The target was a DUF6894 domain-containing protein from Bradyrhizobium, or possibly one domain of it. Its binding site spanned several beta strands and their adjoining loops, and the binder was a 117-residue nanobody.

Target sequence: MTRYHFWIVDHDRALDAIGRPVGDRDQALVHAKRLAIDLAESGQEYLGKGYAVVVLDDAGIEIHRESIDTAEKSG

Starting nanobody: EVQLVESGGGLVQPGRSLTLSCAASGFTVSNYLMGWYRQAPGKQRELVAAIGGDATIYADSVKGRFTISRDNAKNSIYLQMNSLRPEDTALYYCAAAGFRNFSPKYWGQGTQVTVSS

Folding the sequences together gives this model.
Amino acid sequence: MTRYHFWIVDHDRALDAIGRPVGDRDQALVHAKRLAIDLAESGQEYLGKGYAVVVLDDAGIEIHRESIDTAEKSG
Amino acid sequence: EVQLVESGGGLVQPGRSLTLSCAASGFTVSNYLMGWYRQAPGKQRELVAAIGGDATIYADSVKGRFTISRDNAKNSIYLQMNSLRPEDTALYYCAAAGFRNFSPKYWGQGTQVTVSS
């Protein structure tokens, strides 16, 4: 298990962050996509404001960025 | 001109504390993701702590011992380092990244922390 850090950001600042152990990098990306979808679905207050989920690895390197404005639900 | 100037490093005994400071000029620290990184000789540089807006993160090796903070009035960030261990010995860097890409844009020159008997 490796800890990744999931930041909720807009263009101007970070709004929240949490560290979470997951199995690998691919699982971290899956989690980021699910979180982005959940935020997009939780209300219109997040849409259209440039919000994204940013994934950092344990070295602090950005490995993924998922915009909530382009997140799509499973059909 | 952007500058990040670290200070507060030194030689300390294990179990002691130090506070590192990073004074920024040329930009406003509250508009950036600010972080502390460290690099020991022969090792890769690693993230120690980061602060952006109201959120903070820490490397597992320092969580519970180190605290990052930001003082917007002084345009500075700090790293309070408690319960220091020999493995914390490194050159500590202040860094800044924009929120659109967390890869740091600006780096300081570093301040040396040495933890030794």

All structures and binding effects described here were inferred by computation, and none was measured. Residues are numbered sequentially along each chain, with no antibody numbering scheme.

In the starting model, target Trp7 lay against binder Leu33 of CDR1, Ala50, Ala55 and Ile57 of CDR2, and Phe102 of CDR3. CDR3 also covered the target loop from His11 to Ala14, and its backbone hydrogen-bonded to target Glu62 and Arg65. From the framework, Leu47 met the loop around target Gly60, and Asp60 formed a salt bridge with target Arg3. Each round modified the template, meaning the best design so far, and was judged against it.

Round 1 applied Y58T/F102Y, which was predicted to be detrimental to binding. Binder Tyr58 had only grazed target His5, whereas Phe102 had rested on target Trp7, Val9, Val54, Leu56 and Glu62. The variant could not be placed reliably on the target and was dropped. An added hydroxyl may have suited that largely hydrophobic patch poorly, but the pair did not separate the two effects.

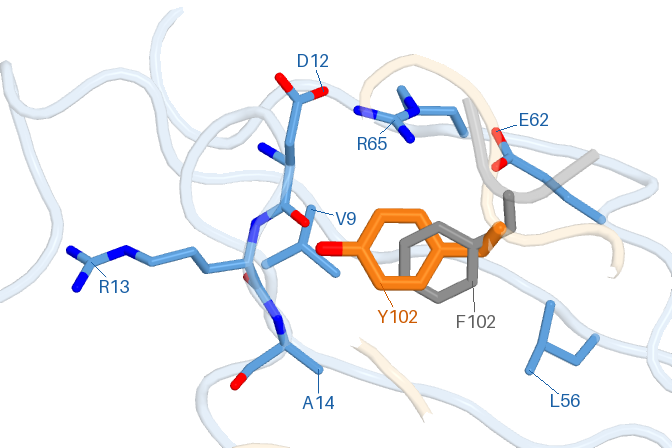
F102Y near target Val9, Leu56 and Glu62, with the old side chain in gray, the new one in orange and target residues in blue. Only one of the repeated predictions is pictured each time, with dashes for its possible hydrogen bonds; some don't hold up in repeat predictions, and the text doesn't count them.

In round 2, I'd call G52P/A55K a predicted loser for binding. In CDR2, Gly52 had brushed target Trp7 and Ala14, and Ala55 had sat against Trp7 and Asp16. No dependable complex emerged, so the template stayed. Proline might have strained the loop, or lysine might have crowded the interface.

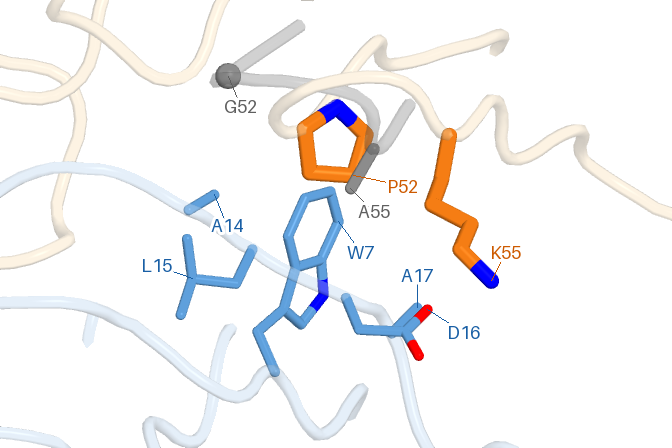
G52P/A55K with target Trp7 and the stretch from Ala14 to Ala17.

When round 3 applied F102W, predicted binding went down. The hydrophobic contacts of binder Phe102 gave way to an uncertain binding mode, and the substitution was discarded. Since tryptophan is also aromatic and largely nonpolar, the result suggested that the patch around target Val54 and Leu56 lacked room for a larger ring system.

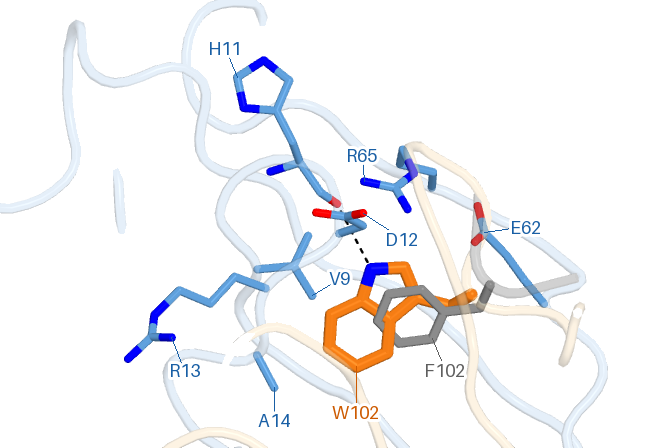
F102W with target Val9, His11 to Ala14, Glu62 and Arg65.

In round 4, the modelled affinity conferred by G52L/G53Y roughly equalled that of the template. Both binder glycines had made only glancing contact. Leu52 now pressed on target Trp7 and Ala14, while Tyr53 lay along Asp12 to Ala14 and hydrogen-bonded to the Asp12 backbone. Among other shifts, however, binder Ala50 left target Trp7 and Ala55 left Asp16. Gains and losses may have cancelled, and the pair was not kept.

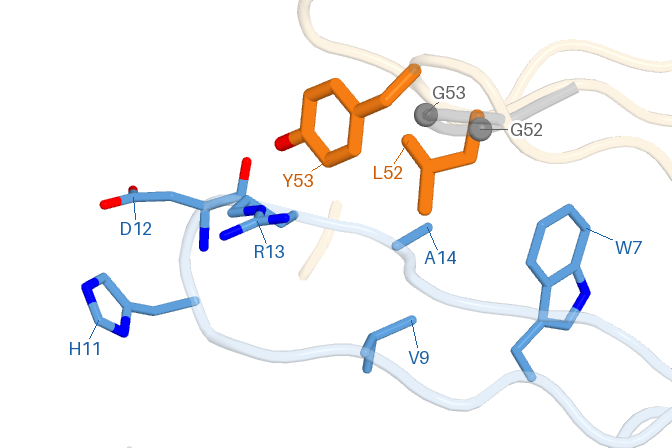
G52L/G53Y with target Trp7, Val9 and His11 to Ala14.

Applied in round 5, G53A was predicted to be neutral for binding. A faint contact between binder position 53 and target Ala14 became a hydrogen bond between their backbones, and framework Tyr37 reached target Ala59 and Gly60. Perhaps offsetting this, binder Ala55 and Arg100 lost their packing against target Trp7 and His11, respectively. The template kept its glycine.

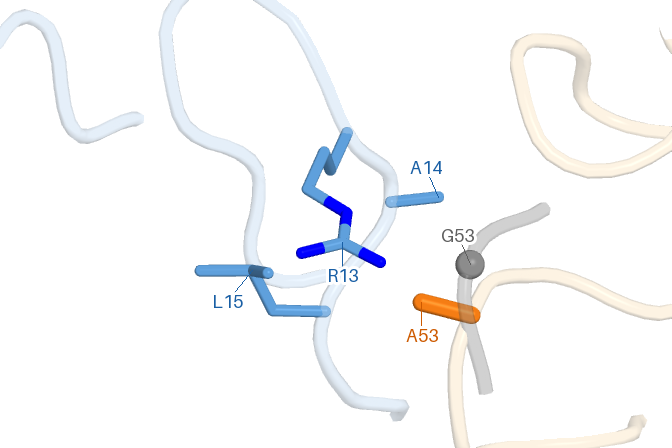
G53A beside target Arg13, Ala14 and Leu15.

I'd call F102L, in round 6, a predicted winner for binding. Binder Leu102 retained the contacts with target Trp7, Val54 and Leu56 and the backbone hydrogen bond to Glu62, but no longer packed against Val9 or Glu62. Binder Ser103 gained a hydrogen bond to the Glu62 backbone, and Tyr37 met target Gly60. A smaller, nonplanar side chain may have let CDR3 settle more comfortably on the patch. This design became the template.

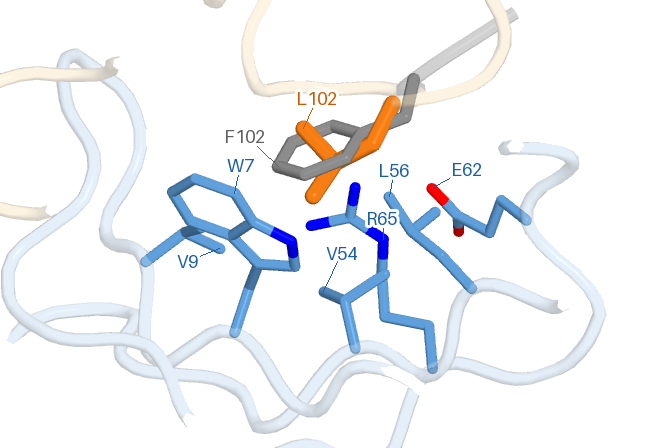
F102L among target Trp7, Val9, Val54, Leu56 and Glu62.

With D54S/F99Y in round 7, computed binding stayed flat. Binder Asp54 had scarcely reached target Ala14, and serine made no lasting contact. In CDR3, Tyr99 preserved the phenylalanine's contacts with target Asp12 to Ala14 and Arg65 and added Val9, while binder Asp60 lost packing against target Arg3. The loop surface apparently tolerated a hydroxyl, but neither substitution was carried forward.

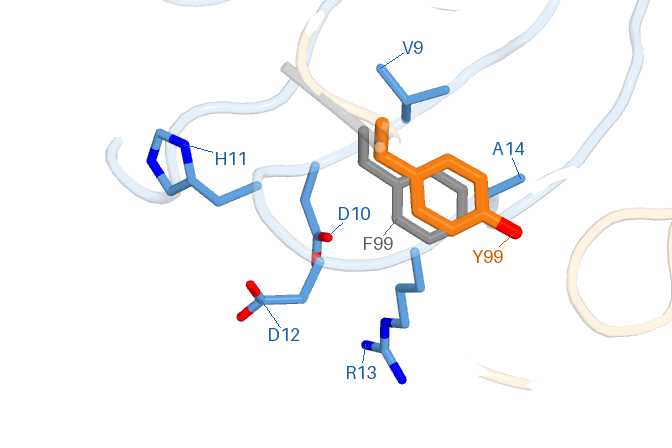
F99Y with target residues Val9 to Ala14.

In round 8, the predicted affinity conferred by L102Y trailed far behind that of the template. Leucine's seat on target Trp7, Val54 and Leu56 was replaced by no credible binding geometry, so binder Leu102 stayed. This time tyrosine had been tested alone. Read alongside the tryptophan result, it implied a size limit at this position, possibly compounded by the cost of burying a hydroxyl.

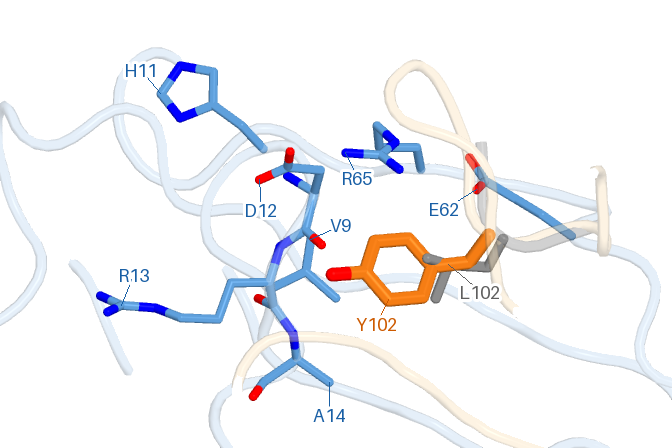
L102Y with target Val9, His11 to Ala14, Glu62 and Arg65.

Round 9 introduced S103H, which was predicted to harm binding. Binder Ser103 had touched target Ile61 and hydrogen-bonded to the Glu62 backbone. Histidine lost that bond and only skimmed target Gly60 to Glu62, probably because its ring could not put a polar atom where the short serine had. The template was unchanged.

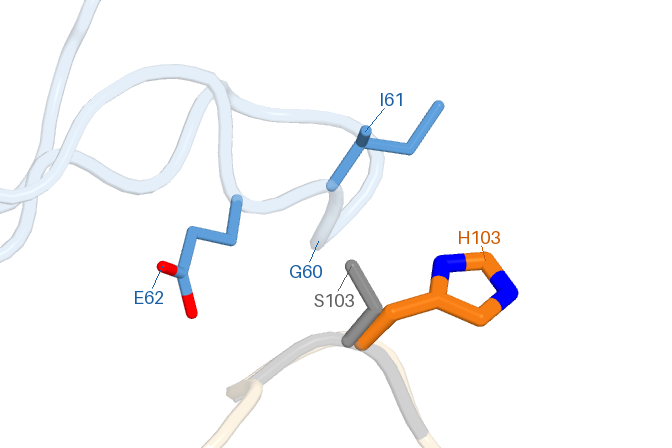
S103H beside target Gly60, Ile61 and Glu62.

For round 10, I'd call F99W neutral for predicted binding. Binder Trp99 kept the phenylalanine's contacts, extended to target Val9 and His11, and added a hydrogen bond to the Asp12 backbone. Position 99 thus seemed roomy enough for any of the aromatics tried. The contacts did not explain why wider coverage brought no gain, and Phe99 remained.

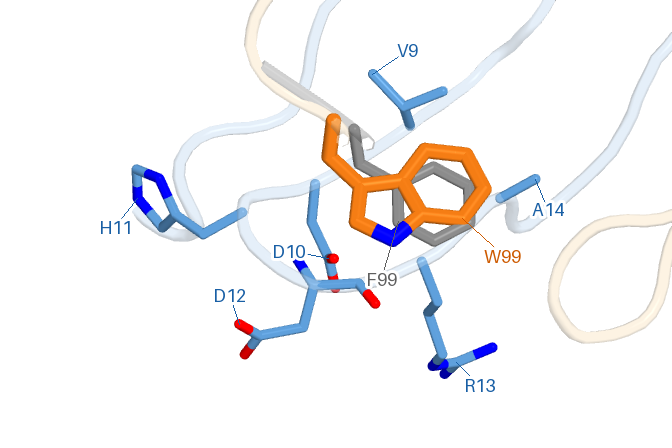
F99W with target residues Val9 to Ala14.

When T56N was applied in round 11, expected binding held level. Binder Thr56, in CDR2, had been at the edge of contact with target Ala17, and asparagine found no steady partner. Exchanging small polar residues at the margin presumably put little at stake. The substitution was not retained.

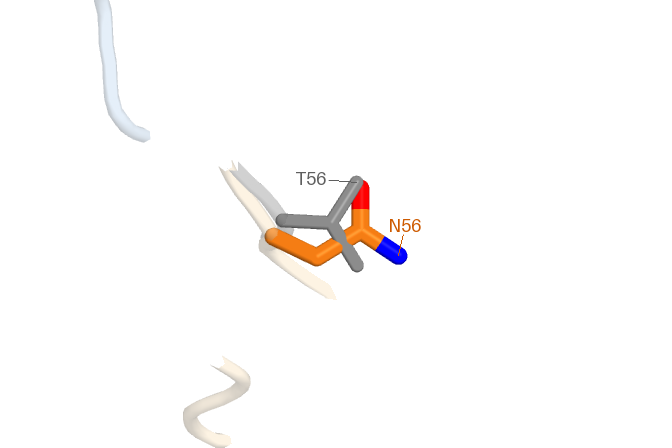
T56N, with no target residue close enough to be drawn.

In round 12, the computed affinity with A55G about matched the template's. Binder Ala55 had rested on target Asp16, which glycine only brushed. Nearby, binder Gly53 and Asp54 gained backbone hydrogen bonds with target Ala14 and Leu15, but Ala50 lost target Trp7 and Ile57 lost Ala17. A more flexible CDR2 appeared to trade packing for backbone pairing, and alanine was kept.

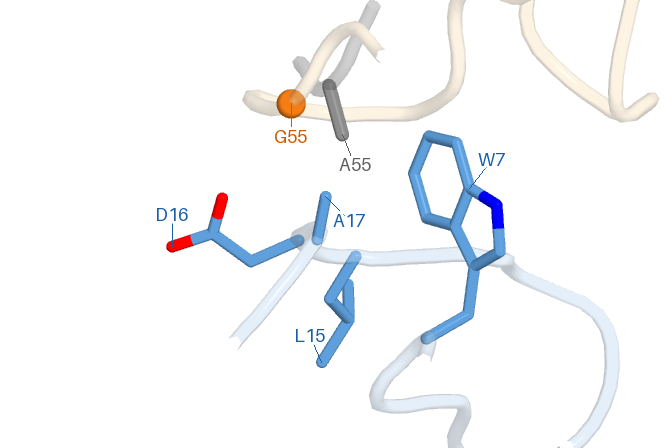
A55G with target Trp7, Leu15, Asp16 and Ala17.

Applied in round 13, I57T was predicted to benefit binding. Binder Ile57 had lain against target His5, Trp7 and Ala17. Threonine held these contacts, reached Ile18 and formed a hydrogen bond to His5. Both side chains are beta-branched, so threonine plausibly preserved the fit while offering the imidazole a polar partner. Thr57 joined Leu102 in the template.

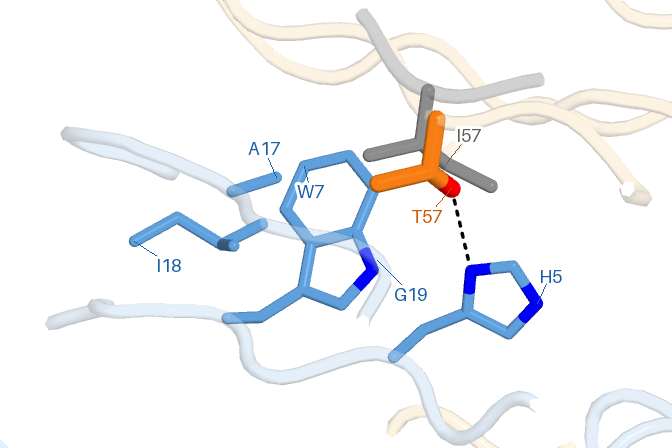
I57T among target His5, Trp7, Ala17 and Ile18.

I'd call round 14's N101Y a heavy loser for predicted binding. Binder Asn101 had made only slight contact with target Glu62 and Arg65, and tyrosine actually packed against Glu62, so the contacts did not account for the drop. Asparagine often supports turns and may have helped to shape CDR3. It stayed in the template.

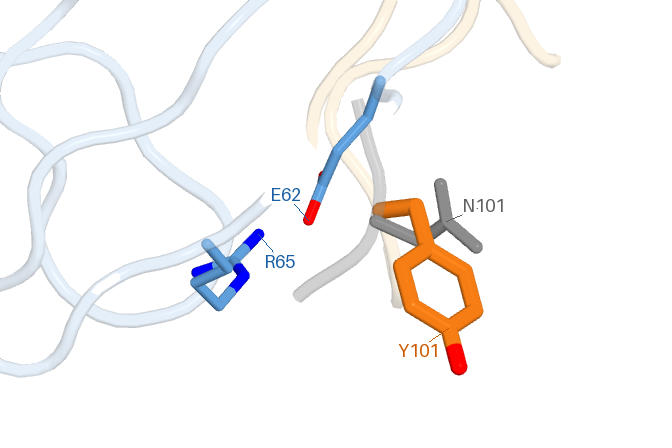
N101Y beside target Glu62 and Arg65.

When round 15 applied A55N/S103R, modelled binding fell sharply. Binder Ala55 had fitted against target Trp7, Asp16 and Ala17, and Ser103 had bonded to the Glu62 backbone. The variant had no trustworthy placement and was set aside. Both substitutions enlarged a small interface residue, so either or both could have caused crowding.

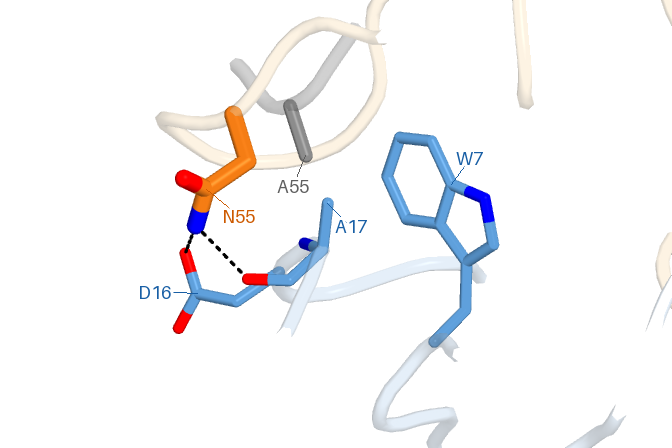
A55N with target Trp7, Asp16 and Ala17.

In round 16, the predicted affinity conferred by A59G/S103N exceeded that of the template. Binder Ala59 had grazed target His5, and glycine lightly touched both Arg3 and His5. Asn103 maintained serine's hydrogen bond to the target Glu62 backbone, while binder Tyr37 lost contact with target Gly60. These small changes left the gain unexplained, and neither substitution could be credited alone. Both entered the template.

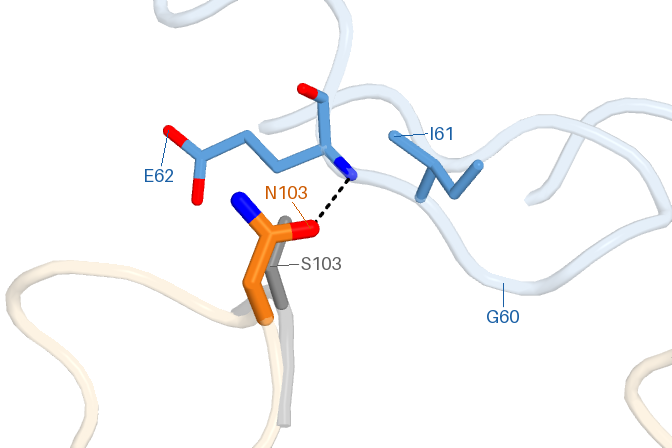
S103N beside target Gly60, Ile61 and Glu62.

Round 17 applied N101L, which was predicted to be strongly detrimental to binding. Binder Asn101 had again been only marginally in touch with target Glu62 and Arg65, yet with leucine the complex could not be modelled reliably, and the change was rejected. Leucine is fairly close to asparagine in size, which suggested that polarity or backbone preference mattered here more than bulk.

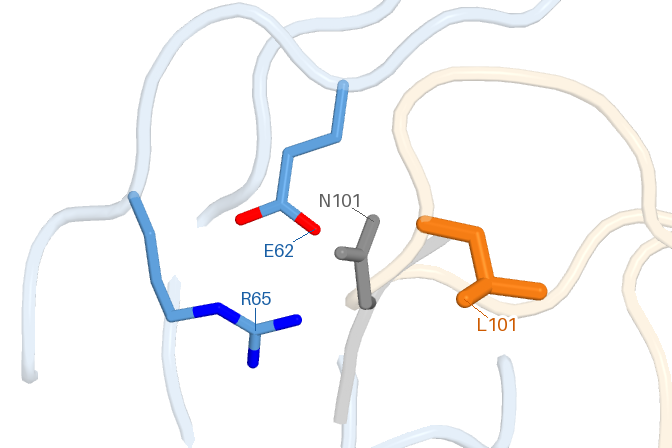
N101L beside target Glu62 and Arg65.

The best design overall came from round 16 and carried I57T/A59G/F102L/S103N. It was predicted to bind far better than the starting nanobody, and its interface was modelled with confidence.

Final nanobody: EVQLVESGGGLVQPGRSLTLSCAASGFTVSNYLMGWYRQAPGKQRELVAAIGGDATTYGDSVKGRFTISRDNAKNSIYLQMNSLRPEDTALYYCAAAGFRNLNPKYWGQGTQVTVSS

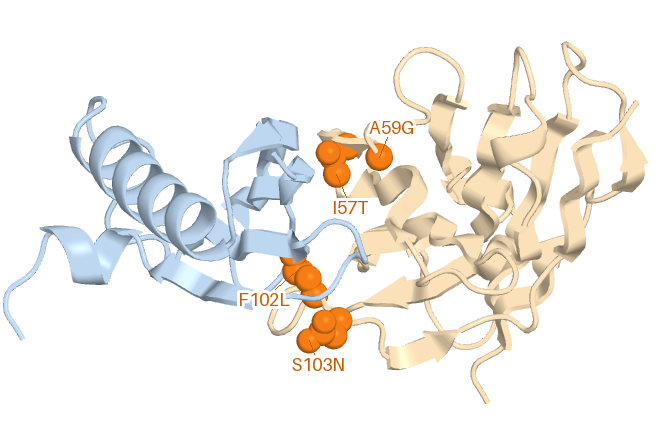
The final complex, with the target in pale blue, the binder in pale orange and the side chains that differ from the start as orange spheres.

Taken together, the predictions favored a binder that surrounded target Trp7 with compact side chains and hydrogen-bonded to the polar groups nearby. Binder position 102 did best with leucine on the Trp7, Val54 and Leu56 patch, and position 57 with threonine, which combined packing with a bond to target His5. Position 103 suited a small polar residue able to reach the target Glu62 backbone, with asparagine preferred when paired with binder Gly59. Position 99 accepted phenylalanine, tyrosine or tryptophan along the target loop. Binder Leu33, Leu47, Ala50, Asp60 and Arg100 also carried the interface, although their preferences were never tested.

The predictions argued against tyrosine or tryptophan at binder position 102, histidine at 103, and tyrosine or leucine in place of Asn101, despite that residue's sparse contacts. Proline at 52, lysine or asparagine at 55, threonine at 58 and arginine at 103 were suspect only as members of losing pairs. Extra contacts from positions 52, 53 and 99 were tolerated but brought no predicted gain in binding.